The target was protein E6 of human papillomavirus 4. Its site combined a hydrophobic patch bordered by charged residues, the exposed face of a neighbouring helix, and a further nonpolar surface beyond it.

Target sequence: MADGRPATLDDFCRRFDISFFDLRLTCIFCSHTVDLADLALFYLKKLSLVFRGNCYYACCSECLRLSALFEQENYFQCSIKAVHLEEIAQKKIKEICIRCICCLRLLDIVEKLDLLYSDETCYLIRGLWRGYCRNCIRKQ

Starting minibinder, 68 residues: NERDKKKFEVLRRYFLYLKEGNPDAEKAGEEFKEYFNKEELKIIAELIGEEEMSKEEFQKILELLSKQ

Structure prediction before any mutation:
């Protein structure tokens, strides 16, 4: 608190004494007001507010998806089979943070085990691991 | 500060064009691609937070990719 601004929606609401349902936050990318459904997703994805020009911004789900595509297109480093992740990170898969390559949602333990069990690929993008979540997995 | 504000507005206009399906979106993106890459990276890093990969992890990746 003393050395920084609120990062999460929880902290923002607490510090400014605002109910979540009263939040009126603009998307950092498209400038539209982020509706409550997208703010809830923002919260559930454990995303941080962005501070620019003396204002706090969130991000709507569509712009987040476009940002994920941008990041993949411009900062892709490599791909490996998920079975190698535990050796690389020296920890169990449940302790490895993996976000969805499409929507940036944090993969839960079942999704991470599915990556291992199904011999799926993980993608290293800007130094962070990505994989497909259950909602975004492609059909062949 | 002034320059950063301008870059920020250009980035927001690009994303608005993409969301709207505007045919000029690709042209706008190419015109300012260097600025988009840099500013987009800053914003995404703030949104997601960052944990940088350790040098040891990166070295293991390089070893794996060297066809072992």
């Amino acid at each position: 608190m003393a050395d920084g601004r609120p990062a999460t929606l929880d902290d923002f609401c607490r510090r400014f004494d605002i109910s979540f349902f009263d939040l009126r936050l603009t998307c950092i990318f498209c400038s539209h007001t982020v509706d409550l459904a997208d703010l809830a997703l923002f919260y559930l994805k454990k995303l941080s507010l962005v501070f620019r020009g003396n204002c706090y911004y969130a991000c709507c789900s569509e712009c987040l998806r476009l940002s994920a595509l941008f990041e993949q297109e411009n900062y892709f480093q490599c791909s490996i089979k998920a079975v190698h992740l535990e050796e690389i990170a020296q920890k169990k898969i449940k302790e490895i943070c993996i976000r969805c390559i499409c929507c940036l949602r944090l993969l839960d333990i079942v999704e991470k085990l599915d990556l291992l069990y199904s011999d799926e690929t993980c993608y290293l993008i800007r130094g962070l691991w990505r994989g497909y979540c259950r909602n975004c997995i492609r059909k062949q | 500060n002034e320059r950063d504000k301008k870059k920020f507005e250009v980035l927001r206009r690009y994303f608005l064009y993409l969301k709207e399906g505007n045919p000029d979106a690709e042209k706008a993106g190419e015109e300012f691609k260097e600025y988009f890459n840099k500013e987009e990276l800053k914003i995404i890093a703030e949104l997601i937070g960052e944990e940088e990969m350790s040098k040891e992890e990166f070295q293991k990746i390089l070893e794996l990719l060297s066809k072992q």

All structures and binding effects described here were computed, and none was measured. Binder helices 1 and 3 met around target Phe29, with helix 3 extending to target Val50, Arg52 and Arg126, while binder helix 4 covered target Ile80, Ile88 and Trp129. Each variant was made from, and compared with, the best design so far, called the parent.

The first variant was Leu11→Trp + Phe58→Tyr. In helix 1, binder Leu11 had rested on target Phe29, and in helix 4, binder Phe58 had only grazed target Gln77. Predicted affinity rose, and the variant became the parent. The tryptophan kept target Phe29 and also reached Leu66 and Ser67, while the tyrosine hydrogen-bonded to target Gln77. Either the broader ring or the added hydroxyl could have been responsible.

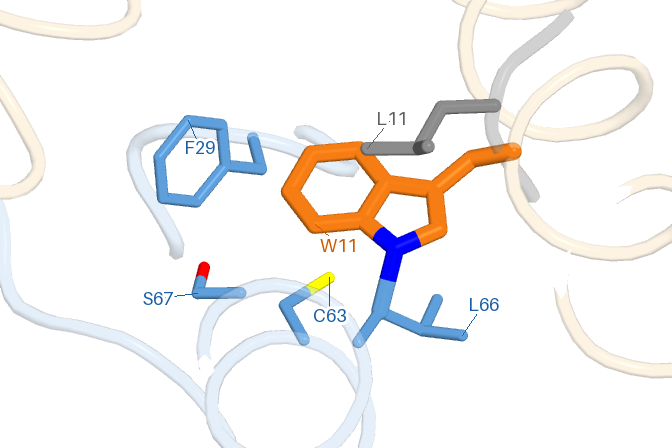
Leu11→Trp, with the old side chain in gray laid onto the new pose, the new one in orange, and target Phe29, Cys63, Leu66 and Ser67 in blue. Only one of the repeated predictions is pictured each time, with dashes for its possible hydrogen bonds; only those that persist from model to model count as bonds in the text.

Leu47→Ile altered a helix 3 residue that lay against target Phe29, Phe42, Val50 and Cys59 and shared a backbone hydrogen bond with target Ser48. The result was a slight predicted gain, which was carried forward. Isoleucine preserved the backbone bond and traded target Phe42 for target Leu47, so its branching perhaps fitted this hydrophobic pocket a little better.

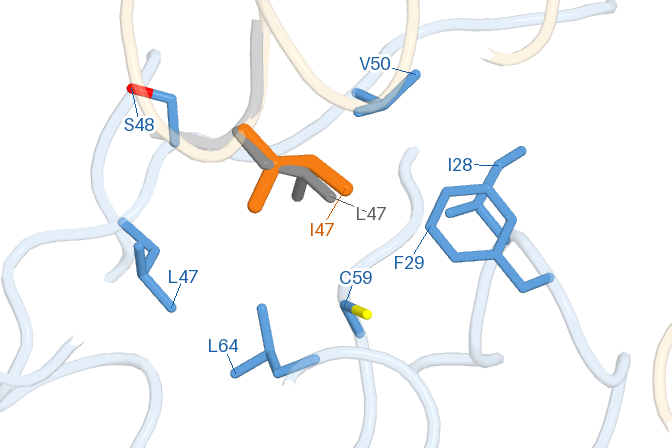
Binder Leu47→Ile among target Phe29, Leu47, Ser48, Val50 and Cys59.

Phe15→Ile + Leu18→Arg changed helix 1, where binder Phe15 now touched target Leu69, Phe70 and Glu73, and binder Leu18 also touched that glutamate. This was a poorer predicted binder, and the parent stayed. The isoleucine met target Leu66 and Leu69, and the arginine formed a salt bridge with target Glu73. Binder Asp4 and Phe8 lost contacts, suggesting a cost further along the helix.

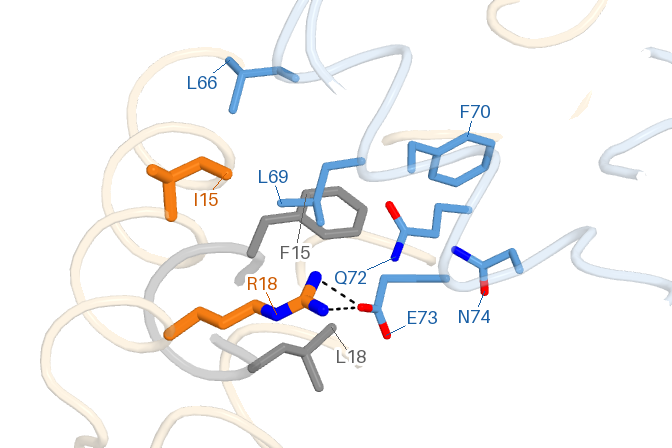
Phe15→Ile + Leu18→Arg beside target Leu66, Leu69, Phe70 and Glu73.

Leu18→Arg was then made alone, replacing the leucine next to target Glu73. Predicted binding was reduced, and the mutation was dropped. The salt bridge formed again, but binder Lys19 came close to target Arg65, and binder Asp4 lost its hydrogen bond to target Ser31. Charge repulsion and a shifted helix may have outweighed the new pairing.

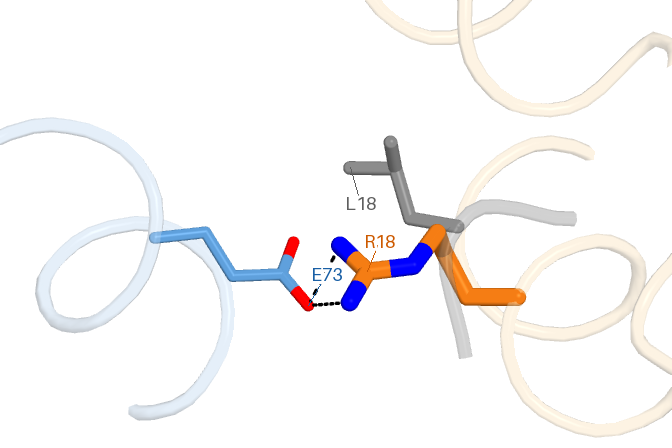
Leu18→Arg next to target Glu73.

Phe15→Ile alone removed the ring lying on target Leu69, Phe70 and Glu73. Predicted affinity was essentially unchanged, so the parent was retained. Isoleucine still reached target Leu69 and Phe70, suggesting that a smaller hydrophobic group sufficed in this pose and that the arginine had caused the pair's loss.

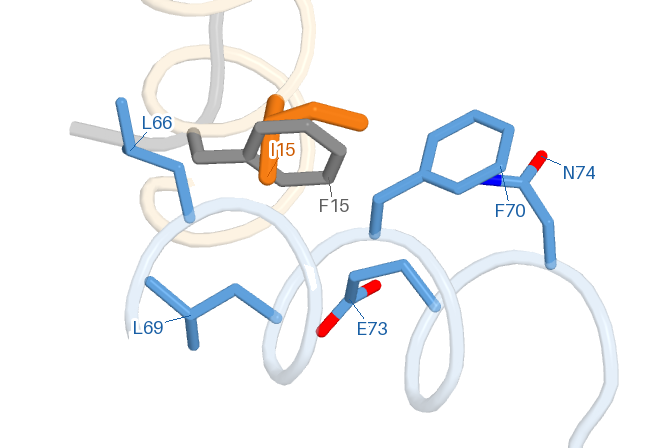
Phe15→Ile with target Leu66, Leu69, Phe70 and Glu73.

In helix 4, Lys60→Tyr replaced a lysine that leaned on target Ile88 and hydrogen-bonded to the backbone of target Glu87. Predicted affinity fell, and lysine was kept. The tyrosine engaged both of those residues, so local contacts did not explain the result, although binder Phe8 and Trp11 lost some packing in helix 1.

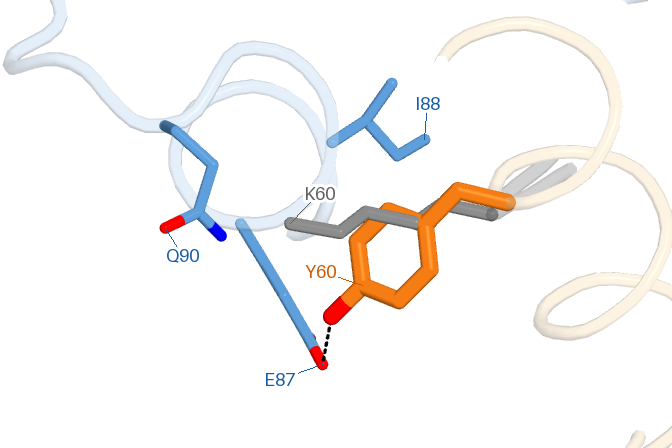
Lys60→Tyr near target Glu87, Ile88 and Gln90.

Phe15→Val + Phe36→Tyr changed both the ring on target Leu69, Phe70 and Glu73 and a loop residue that just brushed target Phe70. Predicted binding stayed about level, and neither mutation was adopted. Valine contacted target Leu66, Leu69 and Phe70, while tyrosine settled on target Phe70 and hydrogen-bonded to target Tyr75. Contacts lost by binder Asp4 and Phe8 may have offset these additions.

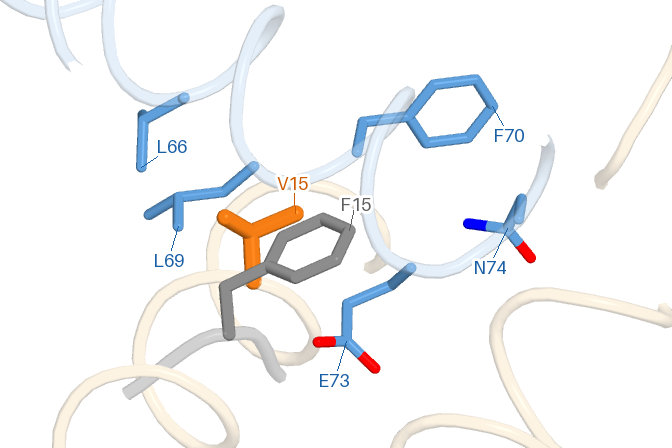
Phe15→Val facing target Leu66, Leu69 and Phe70.

Trp11→Leu + Phe15→Leu shrank helix 1 side chains that had covered target Phe29, Leu66 and Ser67, and target Leu69, Phe70 and Glu73, respectively. There was little predicted change, and the parent stood. Both leucines touched target Leu66, and binder Tyr14 gained a hydrogen bond to target Glu73, possibly in compensation. The tryptophan thus seemed dispensable in this combination.

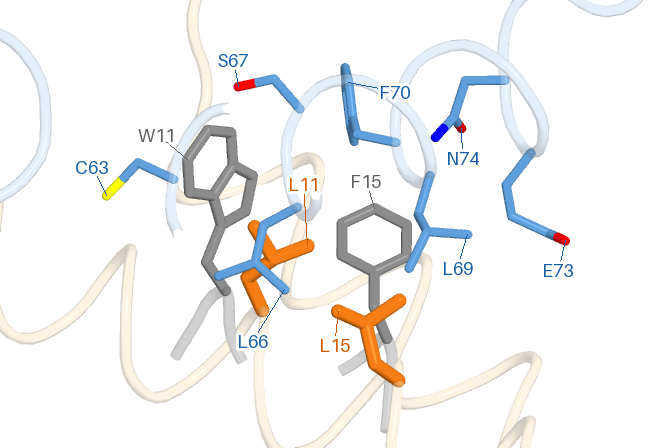
Trp11→Leu + Phe15→Leu along target Leu66, Ser67, Leu69, Phe70 and Glu73.

Lys7→Tyr put a ring at a helix 1 position that had scarcely reached target Phe29. It gave a predicted loss and was set aside. The tyrosine packed against target Phe29, but binder Trp11 lost its own contact there, so the new ring may simply have displaced a useful interaction.

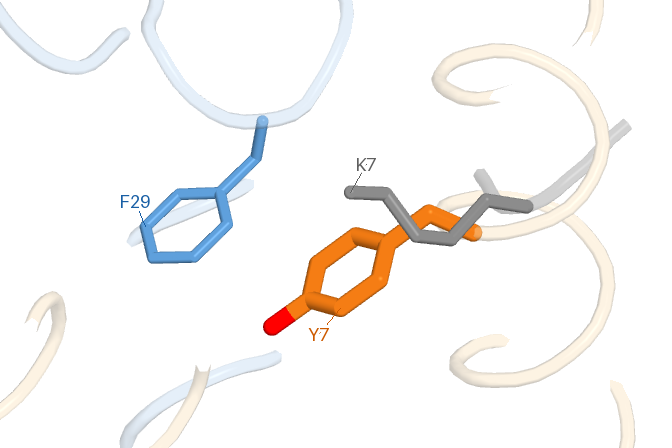
Lys7→Tyr beside target Phe29.

Phe8→Ser + Ile44→Leu involved helices 1 and 3. The phenylalanine had touched target Cys30, Glu62, Cys63 and Leu66, and the isoleucine target Phe29, Ser67, Phe70 and Glu71. Predicted binding improved, making this the new parent. Serine hydrogen-bonded to the backbone of target Cys30, leucine kept target Ser67 and Glu71, and binder Arg12 gained a hydrogen bond to target His32. Removing the bulky ring may have let helix 1 settle differently, though neither mutation was tested alone.

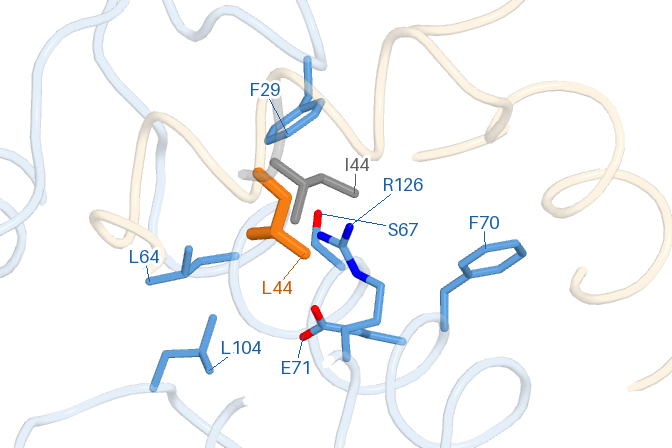
Ile44→Leu among target Phe29, Ser67, Phe70 and Glu71.

Phe15→Ile was made again in this parent, where the phenylalanine lay on target Glu62 and Leu66. It produced a predicted gain and was kept. Isoleucine held both contacts and added target Cys63. The same mutation had been neutral when it faced target Leu69 and Phe70, so the compact, branched side chain probably suited its new surroundings better.

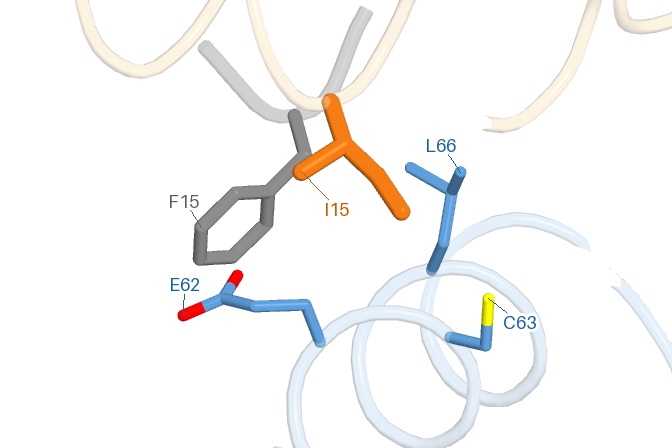
Phe15→Ile against target Glu62, Cys63 and Leu66.

Lys19→Leu + Ala45→Glu replaced a helix 1 lysine resting on target Glu62 and a helix 3 alanine at the fringe of target Arg126. The pair was expected to reduce affinity and was not kept. The glutamate made a salt bridge with target Arg126, but binder Leu41 lost its backbone hydrogen bond to that arginine, and the new leucine found no stable partner. Either that lost bond or the removal of a positive charge near target Glu62 could have mattered.

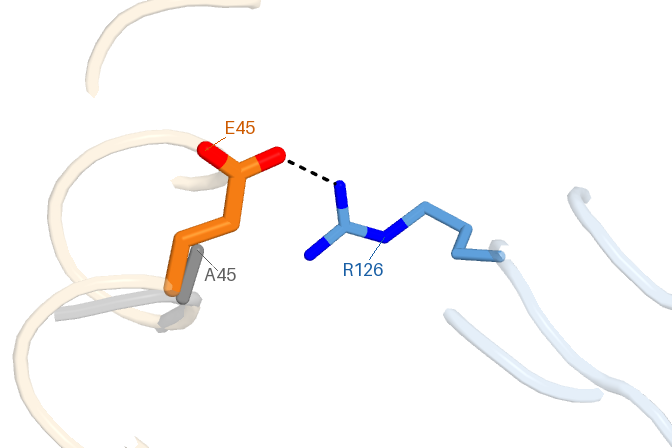
Ala45→Glu next to target Arg126.

Leu41→Tyr + Glu46→Trp enlarged two helix 3 residues. The leucine had contacted target Tyr75 and Arg126, and the glutamate had formed a salt bridge with target Arg52. Predicted affinity fell sharply, leaving the parent in place. Tryptophan spread over target Gly4, Pro6, Val50 and Phe51 at the expense of the salt bridge, while tyrosine kept the leucine's neighbours but not its backbone bond to target Arg126. The extra nonpolar surface apparently could not replace these polar links.

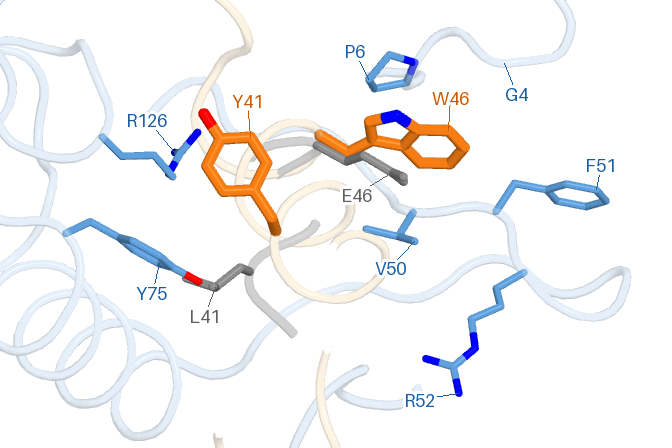
Leu41→Tyr + Glu46→Trp with target Pro6, Val50, Phe51, Arg52, Tyr75 and Arg126.

Phe36→His changed the binder loop residue that by now sat against target Ser67 and Phe70. The predicted loss was large, and phenylalanine stayed. Histidine retained only target Phe70, and binder Ser8, Trp11 and Arg12 lost packing around target Cys30 and Cys63. Since tyrosine had been tolerated in an earlier pair, the position seemed to favor a larger, more hydrophobic ring than histidine offered.

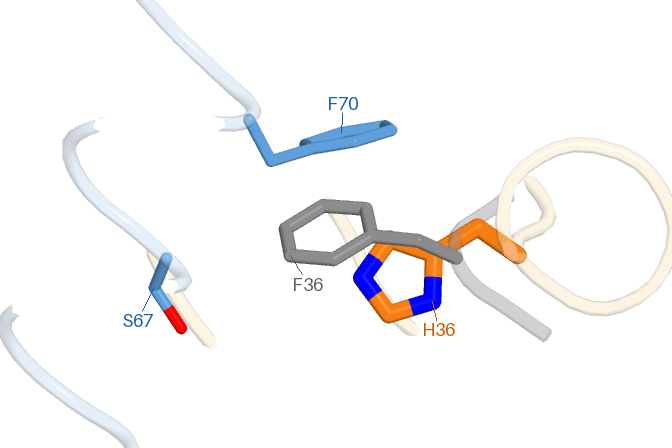
Phe36→His near target Ser67 and Phe70.

In Trp11→Tyr + Ile43→Gln, the outgoing tryptophan had spanned target Phe29, Cys63 and Leu66, and the helix 3 isoleucine had covered target Ile28 and Phe29. The variant was a much poorer predicted binder and was discarded. Tyrosine kept the tryptophan's partners and hydrogen-bonded to target Ser67, but glutamine lost target Phe29, and binder Glu46 lost its bridge to target Arg52. A polar amide on the hydrophobic patch was a plausible cause, though it was not isolated.

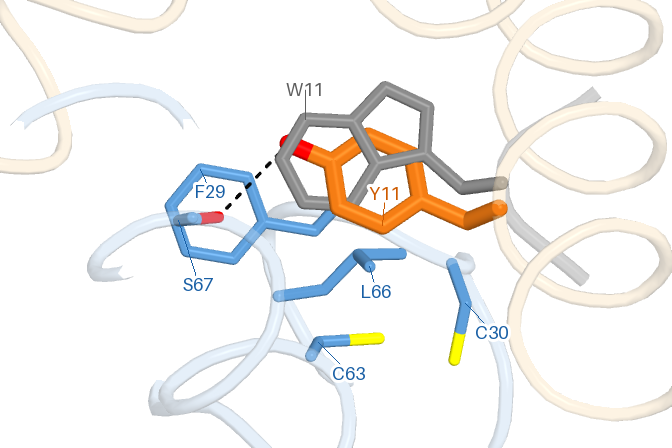
Trp11→Tyr among target Phe29, Cys63, Leu66 and Ser67.

Trp11→Phe + Ile47→Trp trimmed the ring on target Phe29, Cys63 and Leu66 and enlarged the residue tucked among target Phe29, Leu47, Val50 and Cys59. Predicted binding was greatly reduced, and the parent was retained. The binder could not be placed reliably, so no new contacts could be read. Tryptophan overfilling the pocket remained only a conjecture.

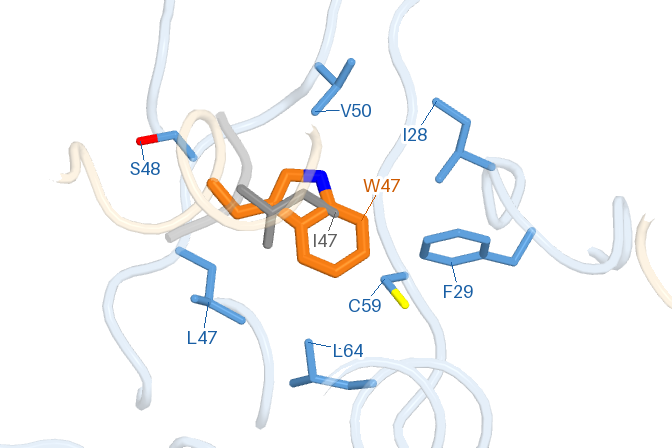
Binder Ile47→Trp with target Phe29, Leu47, Ser48, Val50 and Cys59.

Glu50→Leu removed a charged loop residue that touched target Cys97 and Leu128 and formed a salt bridge with target Arg99. Predicted affinity hardly moved, and glutamate was kept. Leucine lay against target Arg126 and Leu128, while the backbone of binder Ile48 hydrogen-bonded to target Arg99, perhaps making up for the lost bridge.

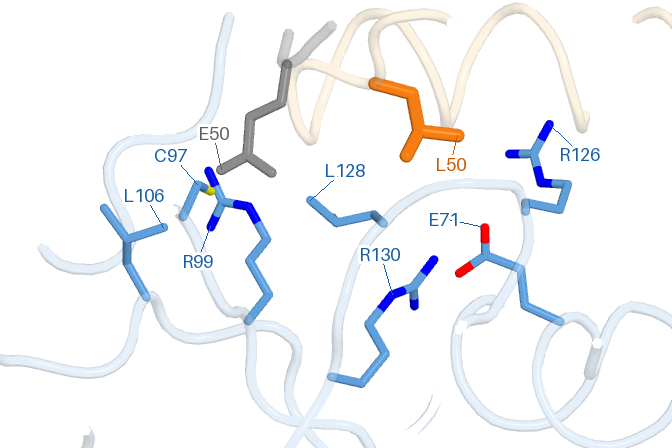
Glu50→Leu near target Cys97, Arg99, Arg126 and Leu128.

Glu52→Asp shortened a residue in the same loop that had rested on target Gly127. Predicted binding was about the same, and the parent remained. Aspartate only skimmed target Arg126 and Gly127, suggesting that the longer side chain had contributed little.

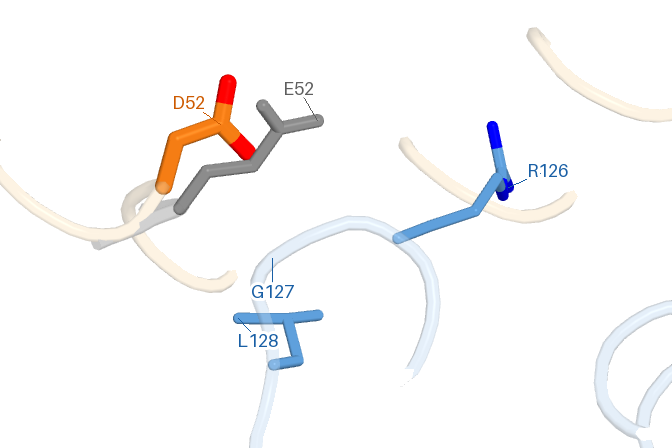
Glu52→Asp beside target Arg126, Gly127 and Leu128.

The best design overall carried Phe8→Ser + Leu11→Trp + Phe15→Ile + Ile44→Leu + Leu47→Ile + Phe58→Tyr. It was a far better predicted binder than the start, and its interface was modelled with confidence.

Final sequence: NERDKKKSEVWRRYILYLKEGNPDAEKAGEEFKEYFNKEELKILAEIIGEEEMSKEEYQKILELLSKQ

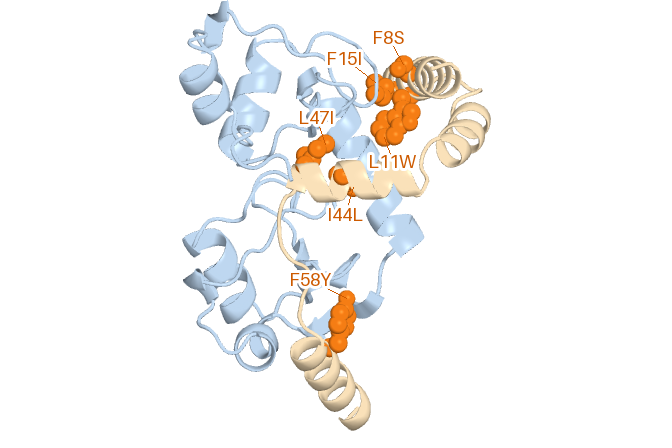
The whole final complex, with the target in pale blue, the binder in pale orange and the side chains that differ from the start as orange spheres.

Taken together, the predictions favored hydrophobic cover for target Phe29 and its surroundings, supplied by binder Trp11, Ile43 and Ile47, with binder Phe36 on target Ser67 and Phe70. They favored a small polar residue at binder position 8 together with leucine at 44 and, with those in place, isoleucine at 15 against target Cys63 and Leu66. Around this core, binder Glu39 and Glu46 paired with target Arg52, and the backbones of binder Leu41 and Ile47 bonded to target Arg126 and Ser48, respectively. Binder Met53, Ile61 and Leu64 covered the further nonpolar surface, though they were never varied, while binder positions 50 and 52 tolerated the changes tried.

The predictions disfavored histidine at binder position 36, arginine at 18 and tyrosine at 7 or 60. They also went against paired mutations that put bulky aromatics at binder positions 41, 46 or 47, or a polar residue at 43. A new salt bridge or ring contact was no assurance of a predicted gain, particularly when existing packing or hydrogen bonds were lost along with it.